# Mutations in a minibinder against a Pseudomonas carbohydrate binding protein

The target was a carbohydrate binding protein from an unclassified Pseudomonas.

Target sequence: MSQQSEKTNLLKNGDFSEAGLHWKAIDAKKVDYRDGYCALQTPGSINREISIQGGGSFRFSAKMRTDPRAYGRVRLLIEPSWSIIELNLSNSDDWTFAYTDFSVGSDATSFKIKLEAADGSLETFGVYVDDVVLERR

Starting binder: MIFYFENLKKSNVSPELYKDIEEIIDEFFLGSYPSPKDKIKQLEKILKKFDKFEKKYPDSKIIKPLKEYFKKIYKDEVKYEKKLKKQ

Here is the predicted structure of the unmutated complex.
């Protein structure tokens, strides 16, 4: 367990150790906070917003796993530029780590983050997300 | 994969224009679409709003690039829907 990683990490409960705390569900029946991860069924999603000041360099990362023919999408919207950072996964039966490094200027004011089951069964869960981290670099 | 709107960096966008566009971006970003048809319908509404913004903000430098961005998404979704119907 890394205390320095938590100090630089801007997202509380990105590991879902507190279920849905700090996350807003859209189509809540399509969201299930299992033992320390988030399960999503199409078209379910969760989102949150954080305020940011001073610009800087960041790493946005997550772990995902999907059922066959399911498509997971983790996005970060930068305001006011409206640039989008995206991490995707499909057809992967093991937890897979993905990340993107990015920089923003001092005019950035917020990041909006969304996790979604972008495609897949409308009858069963198929996208699984854990360890969503945004860290200042 | 990374998508950027570099044209808005250090923008001189009026508060009114910013709010009009922010509303669209938020609705689209937070939206959930169970089918390509639902997403196409929302994108058609968005494109109509940008037509109105071109009239409301005739001197804007950001509306056309944003409209073209959403046109690309719309065209890609129409192509995807066609592939599904041919299965």
């Amino acid at each position: 367990m890394s205390q320095q990683s938590e100090k630089t990490n801007l997202l509380k409960n990105g590991d879902f150790s507190e279920a849905g705390l700090h996350w807003k569900a859209i189509d809540a029946k399509k969201v299930d906070y299992r033992d320390g991860y988030c399960a999503l069924q199409t078209p379910g999603s969760i989102n949150r917003e954080i305020s940011i000041q001073g610009g800087g360099s960041f790493r946005f990362s997550a772990k995902m796993r999907t059922d066959p023919r399911a498509y997971g999408r983790v996005r970060l919207l930068i305001e006011p530029s409206w640039s989008i950072i995206e991490l995707n996964l499909s057809n992967s039966d093991d937890w897979t780590f993905a990340y993107t490094d990015f920089s923003v200027g001092s005019d950035a004011t917020s990041f909006k983050i969304k996790l979604e089951a972008a495609d897949g069964s409308l009858e069963t869960f198929g996208v699984y997300v854990d360890d969503v981290v945004l860290e200042r670099r | 994969m990374i998508f950027y709107f570099e044209n808005l960096k250090k923008s001189n966008v009026s508060p009114e224009l910013y709010k009009d566009i922010e509303e669209i971006i938020d609705e689209f970003f937070l939206g959930s679409y169970p089918s390509p048809k639902d997403k196409i319908k929302q994108l058609e509404k968005i494109l109509k709003k940008f037509d109105k913004f071109e009239k409301k903000y005739p001197d804007s430098k950001i509306i056309k690039p944003l409209k073209e961005y959403f046109k690309k998404i719309y065209k890609d979704e129409v192509k995807y829907e066609k592939k599904l119907k041919k299965q």

All structures and changes in binding described here were predicted by computation, and none was measured.

1. The first step, L8→I with L30→F, left the binder's predicted affinity about level. In a loop, I8 settled against target S81 and W82, where leucine had only grazed W82. In helix 1, F30 kept the contact with target N47 and reached K112, but lost a backbone hydrogen bond to target K114. The starting binder remained the parent, the best design so far.

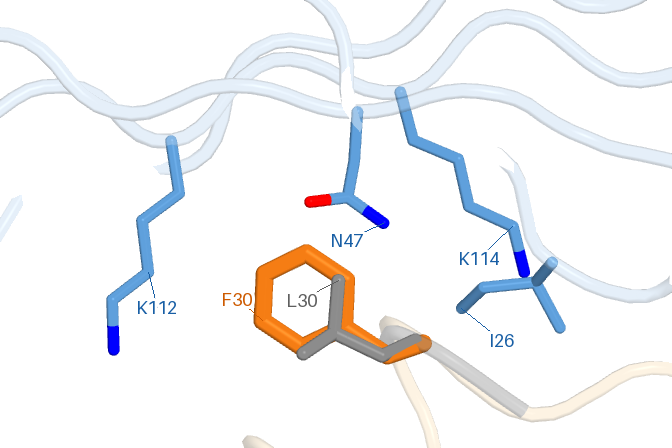
Binder L30→F, with the old side chain in gray, the new one in orange and target I26, N47, K112 and K114 in blue. Only one of the repeated predictions is pictured each time, with dashes for its possible hydrogen bonds; the discussion ignores those that don't recur across predictions.

2. L30→I was predicted to be damaging and was dropped. Leucine had rested on target N47, but the mutant could not be placed reliably. Branching close to the backbone may suit this helical position less well than leucine or phenylalanine does.

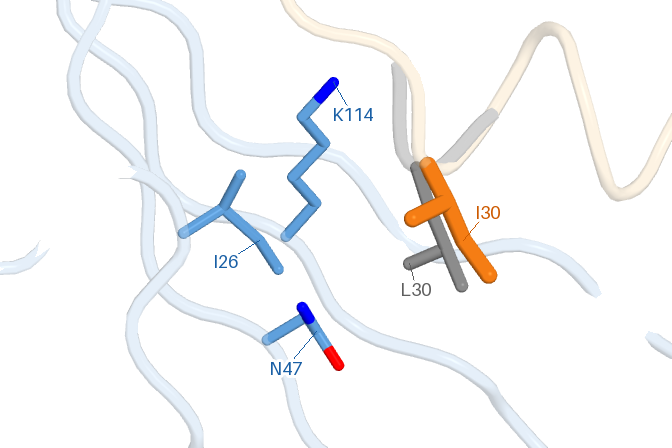
Binder L30→I near target I26, N47 and K114.

3. With Y4→I, predicted affinity rose, giving a new parent. This loop position shifted its contact from target S83 to W82, and binder K10 gained a contact with target P80. The tryptophan ring plausibly offered a good surface for a compact nonpolar side chain.

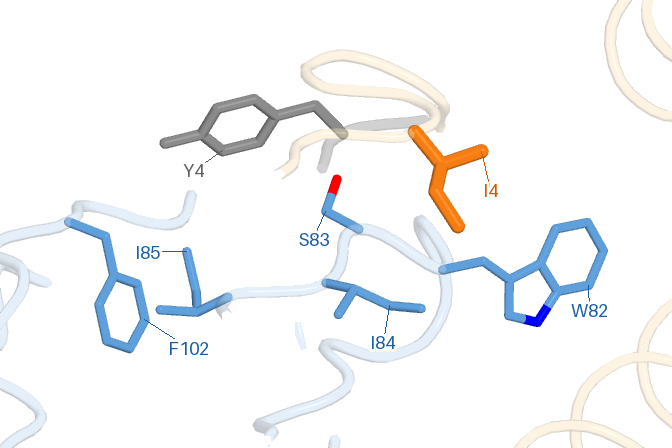
Binder Y4→I beside target W82, S83, I84 and I85.

4. L8→I and L30→F, now joined by Y69→I, were superior by the score and were all kept. I8 touched target W82 but lost S81, while F30 added target K112 and a backbone hydrogen bond to K114. In helix 3, I69 gave up tyrosine's marginal contact with target I84, and the backbone pairing with that residue passed from binder I2 to F3. The difference from step 1 could reflect Y69→I, the presence of I4, or both.

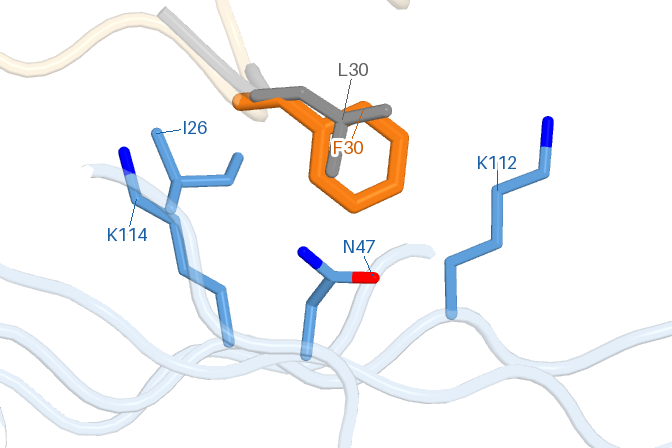
Binder L30→F among target I26, N47, K112 and K114.

5. The combination of I21→L, F29→E and G31→D was expected to be a far weaker binder and was discarded. In the parent, I21 lay on target W82, F29 nestled among target R75 to L77 and K112 to K114, and the G31 backbone bonded to target K114. The mutant had no dependable placement. Putting a charge where the aromatic ring had sat is a likely cause, though the mutations were not separated.

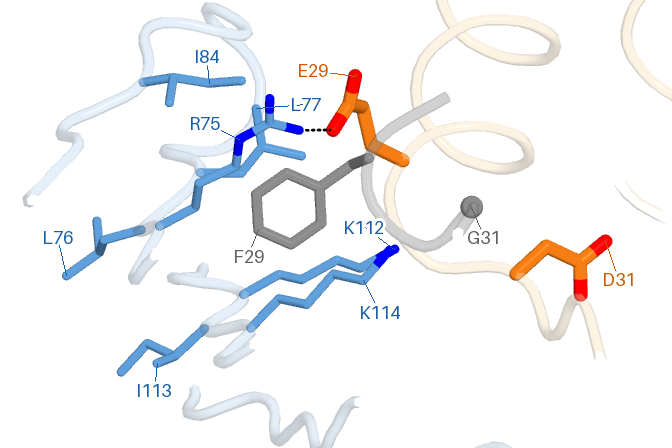
Binder F29→E and G31→D with target R75 to L77 and K112 to K114.

6. Predicted affinity fell sharply with E22→Y in helix 1, so the parent stayed. The mutation removed a negative charge near target E79, which might have seemed helpful. The resulting complex was too uncertain for its contacts to explain the loss.

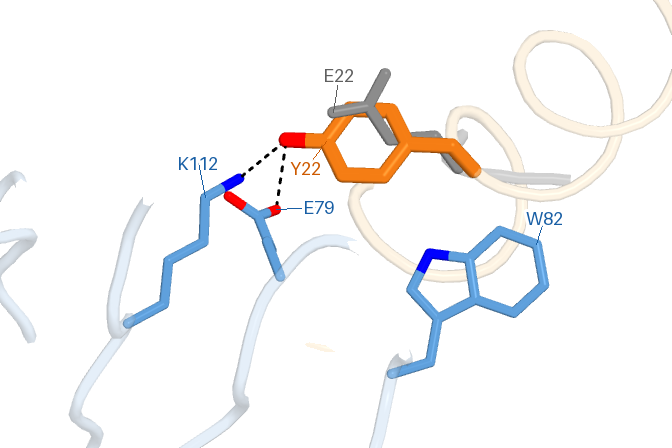
Binder E22→Y near target E79, W82 and K112.

7. K39→E in helix 2 was predicted to be advantageous and was carried forward. Lysine had sat near the similarly charged target R73, whereas glutamate formed salt bridges with target R73 and R75. Turning repulsion into attraction probably drove the gain, although packing also shifted elsewhere, with binder F28 reaching target R75.

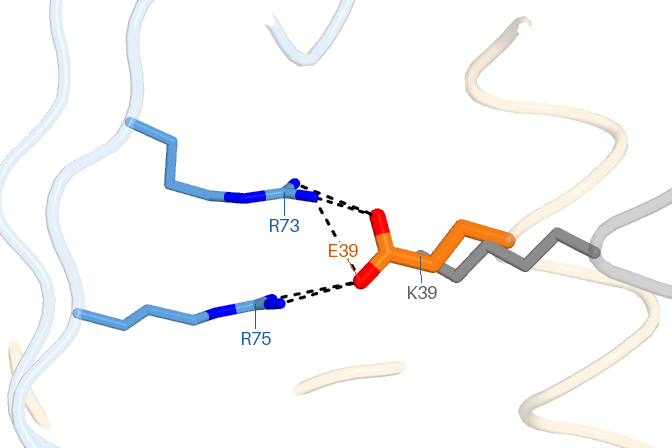
Binder K39→E facing target R73 and R75.

8. S32→E with P36→V was expected to make a stronger binder, which became the parent. Loop residue S32 had touched only target P43, while E32 also reached target I26, G44 and S45 and hydrogen bonded to S45. In helix 2, V36 added a contact with target Y71 and a backbone hydrogen bond to target D119, perhaps using the amide hydrogen that proline lacks. Either mutation could have supplied the benefit.

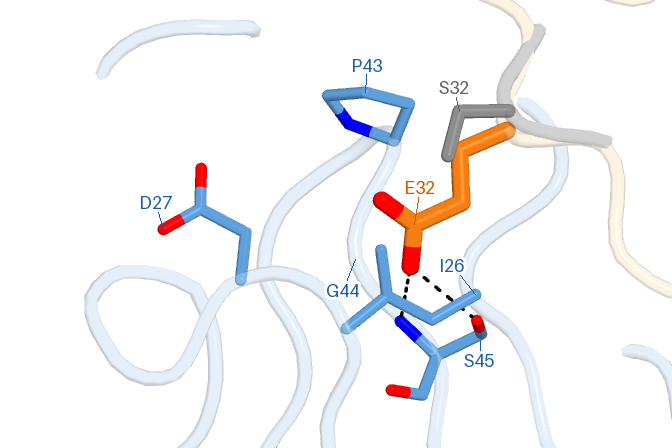
Binder S32→E with target I26, P43, G44 and S45.

9. E6→A was inferior by the score and was not kept. The glutamate, in a binder loop, had no consistent partner, and alanine only brushed target S81, W82 and S83. These contacts did not account for the decline.

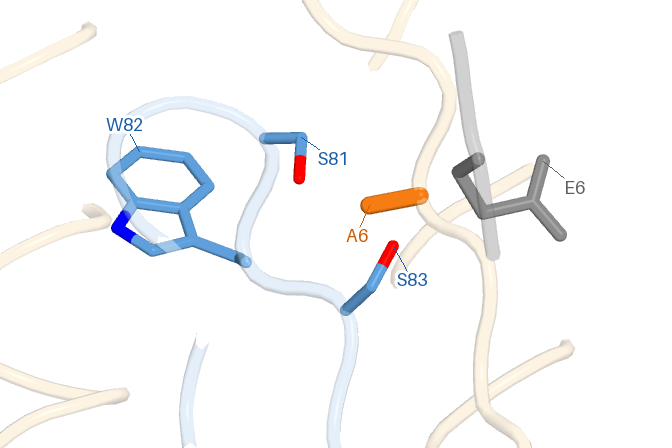
Binder E6→A near target S81, W82 and S83.

10. Together, M1→F, F3→M and Y18→G were predicted to be severely damaging and were rejected. In the binder's strand, F1 held target E86 more loosely than methionine had, and position 3 stayed marginal. In helix 1, glycine removed the ring that had covered target P80 and W82, and binder I8 also lost W82. Lost packing and a more flexible helix may explain the result, but Y18→G was not tried alone.

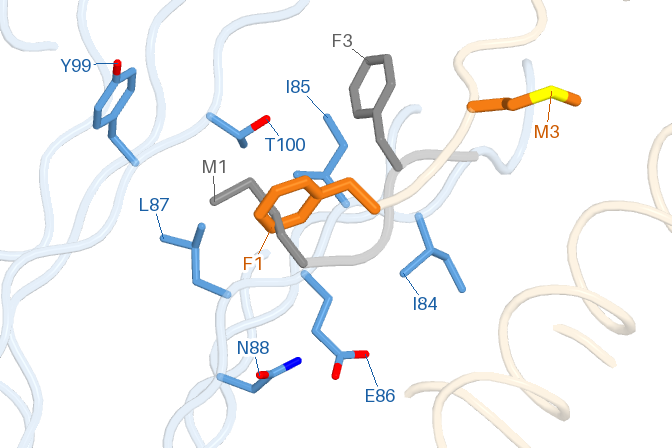
Binder M1→F and F3→M along target I84 to N88.

11. E77→N in helix 3 was predicted to be tolerated, with no gain to displace the parent. Salt bridges to target R73 and R75 gave way to a hydrogen bond with R73. Relief of repulsion from nearby target E86 may have offset that loss.

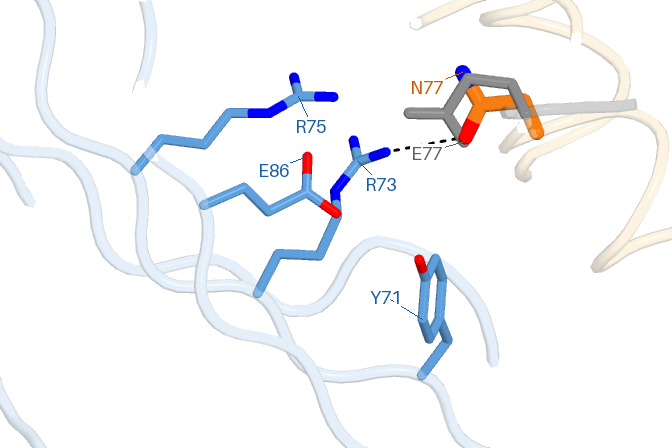
Binder E77→N among target Y71, R73, R75 and E86.

12. Pairing D26→V with E77→Y lowered predicted affinity steeply, and neither was retained. Valine removed the salt bridge from helix 1 to target K112, while Y77 traded the arginine salt bridges for hydrogen bonds to target R75 and E86. Since the charge at binder position 77 had been dispensable in step 11, the loss of D26 or the bulk of tyrosine seemed the likelier cause.

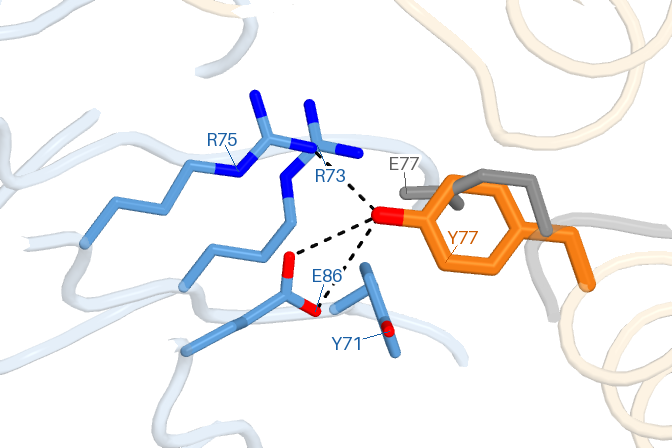
Binder E77→Y among target Y71, R73, R75 and E86.

13. The design with I21→V, F29→Y and Q87→R was far inferior by the score and was set aside. V21 still touched target W82, and Y29 hydrogen bonded to the target backbone at R75, L77 and K112. However, the terminal R87 lost glutamine's bond to target S90, and binder D26 lost its salt bridge. The added hydroxyl may have fitted poorly despite its bonds, though any of the mutations could have contributed.

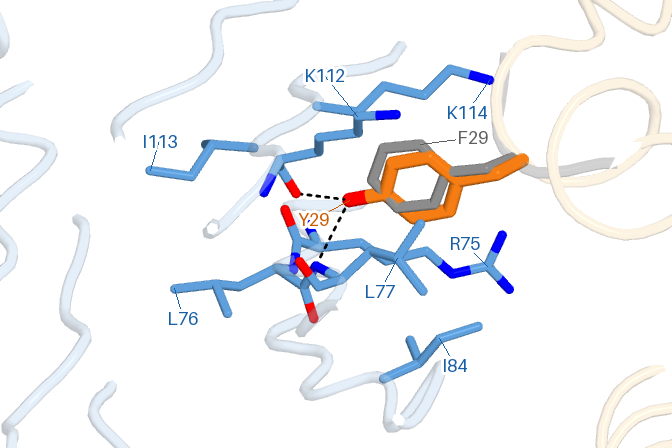
Binder F29→Y with target R75, L77, K112 and K114.

14. E39→Q with L66→A was expected to give a weaker binder, leaving the parent in place. Q39 made only a hydrogen bond to target R73 instead of the salt bridges to R73 and R75, and A66 in helix 3 no longer reached target W82. This agreed with a preference for negative charge at binder position 39, although the lost packing may also have mattered.

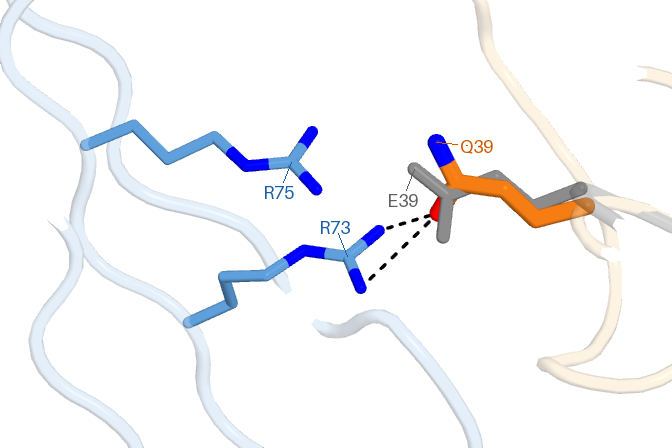
Binder E39→Q facing target R73 and R75.

15. Predicted affinity rose with E22→K, G31→A and Y80→T, and all were adopted. K22 replaced a like-charge pairing with a salt bridge to target E79, something tyrosine could not have offered in step 6, though it lay near target K112. A31 preserved the backbone bond to target K114. In helix 3, T80 kept target Y71 but let go of N88 and S90, while binder V36 gained a backbone pairing with target A118. The charge reversal is an appealing explanation, but it was not isolated.

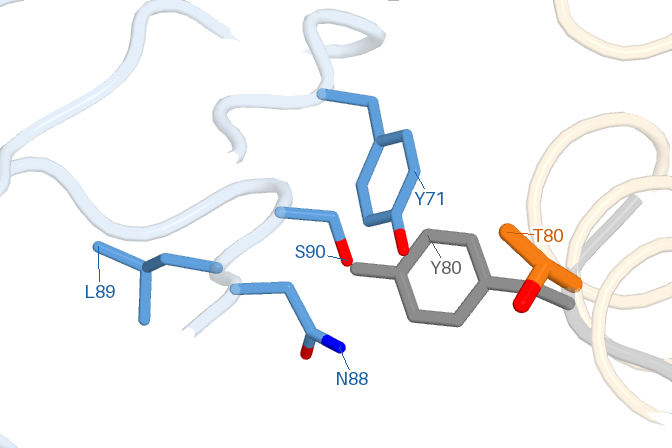
Binder Y80→T near target Y71, N88 and S90.

16. I2→L was about equal to the parent by the score and was not adopted. Both side chains lay against target I85 and T100, suggesting that this strand position accepted either nonpolar shape.

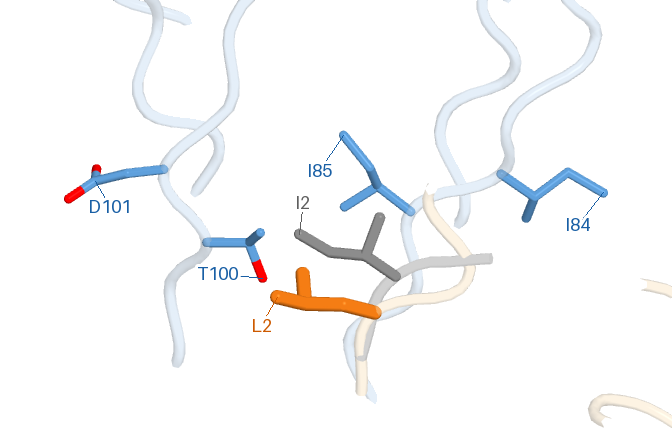
Binder I2→L beside target I84, I85 and T100.

17. M1→G left predicted affinity essentially unchanged, and the parent stood. Methionine's backbone pairing with target E86 dwindled to a faint contact, so the binder's first residue appeared to contribute little.

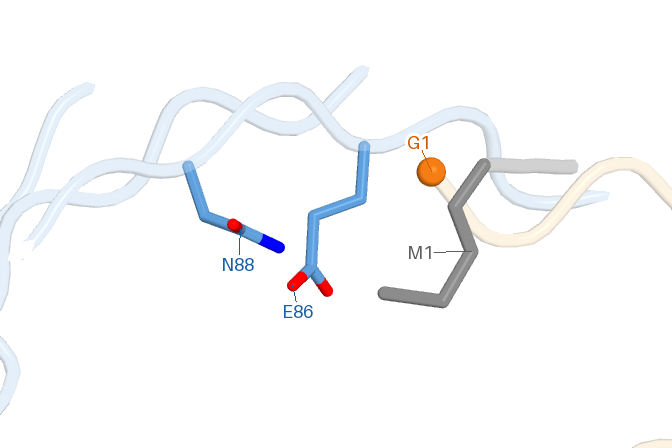
Binder M1→G near target E86 and N88.

The best design came from step 15 and carried Y4→I, L8→I, E22→K, L30→F, G31→A, S32→E, P36→V, K39→E, Y69→I and Y80→T. It was expected to be a far stronger binder than the start, and its interface was modelled with confidence.

Final binder: MIFIFENIKKSNVSPELYKDIKEIIDEFFFAEYPSVKDEIKQLEKILKKFDKFEKKYPDSKIIKPLKEIFKKIYKDEVKTEKKLKKQ

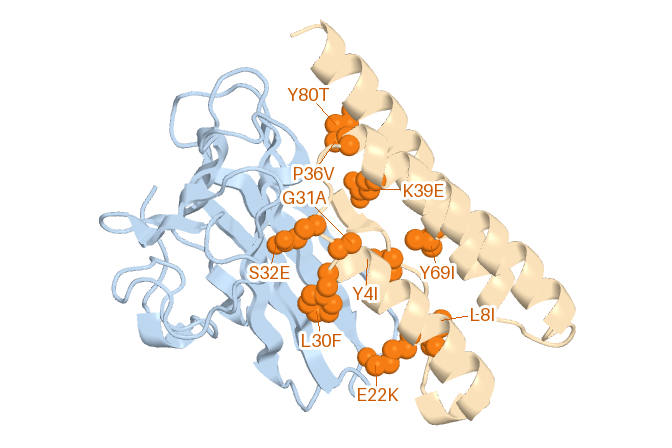
The final complex, with the target in pale blue, the binder in pale orange and side chains that differ from the start as orange spheres.

Against this target, the predictions favored nonpolar packing around target P80 to S83, supplied by binder I4, F5, I8, Y18, I21, I25 and L66. They also favored phenylalanine at binder position 29, lying across the target strands that carry L77 and K114, with F30 alongside. Binder E32 and V36, favored as a pair, extended the interface through packing and hydrogen bonds to target S45 and D119, respectively.

The preferred charges complemented the target's. The clearest case was an acid at binder position 39, facing target R73 and R75. Binder D26 opposite target K112, and binder K22 opposite target E79, had support only from combined mutations. Binder positions 1, 2 and 77 allowed some variation.

The predictions argued against isoleucine at binder position 30, tyrosine at 22 and alanine at 6. Designs that replaced binder Y18, D26 or F29 also fared much worse, always alongside other mutations, so keeping those residues is the cautious choice.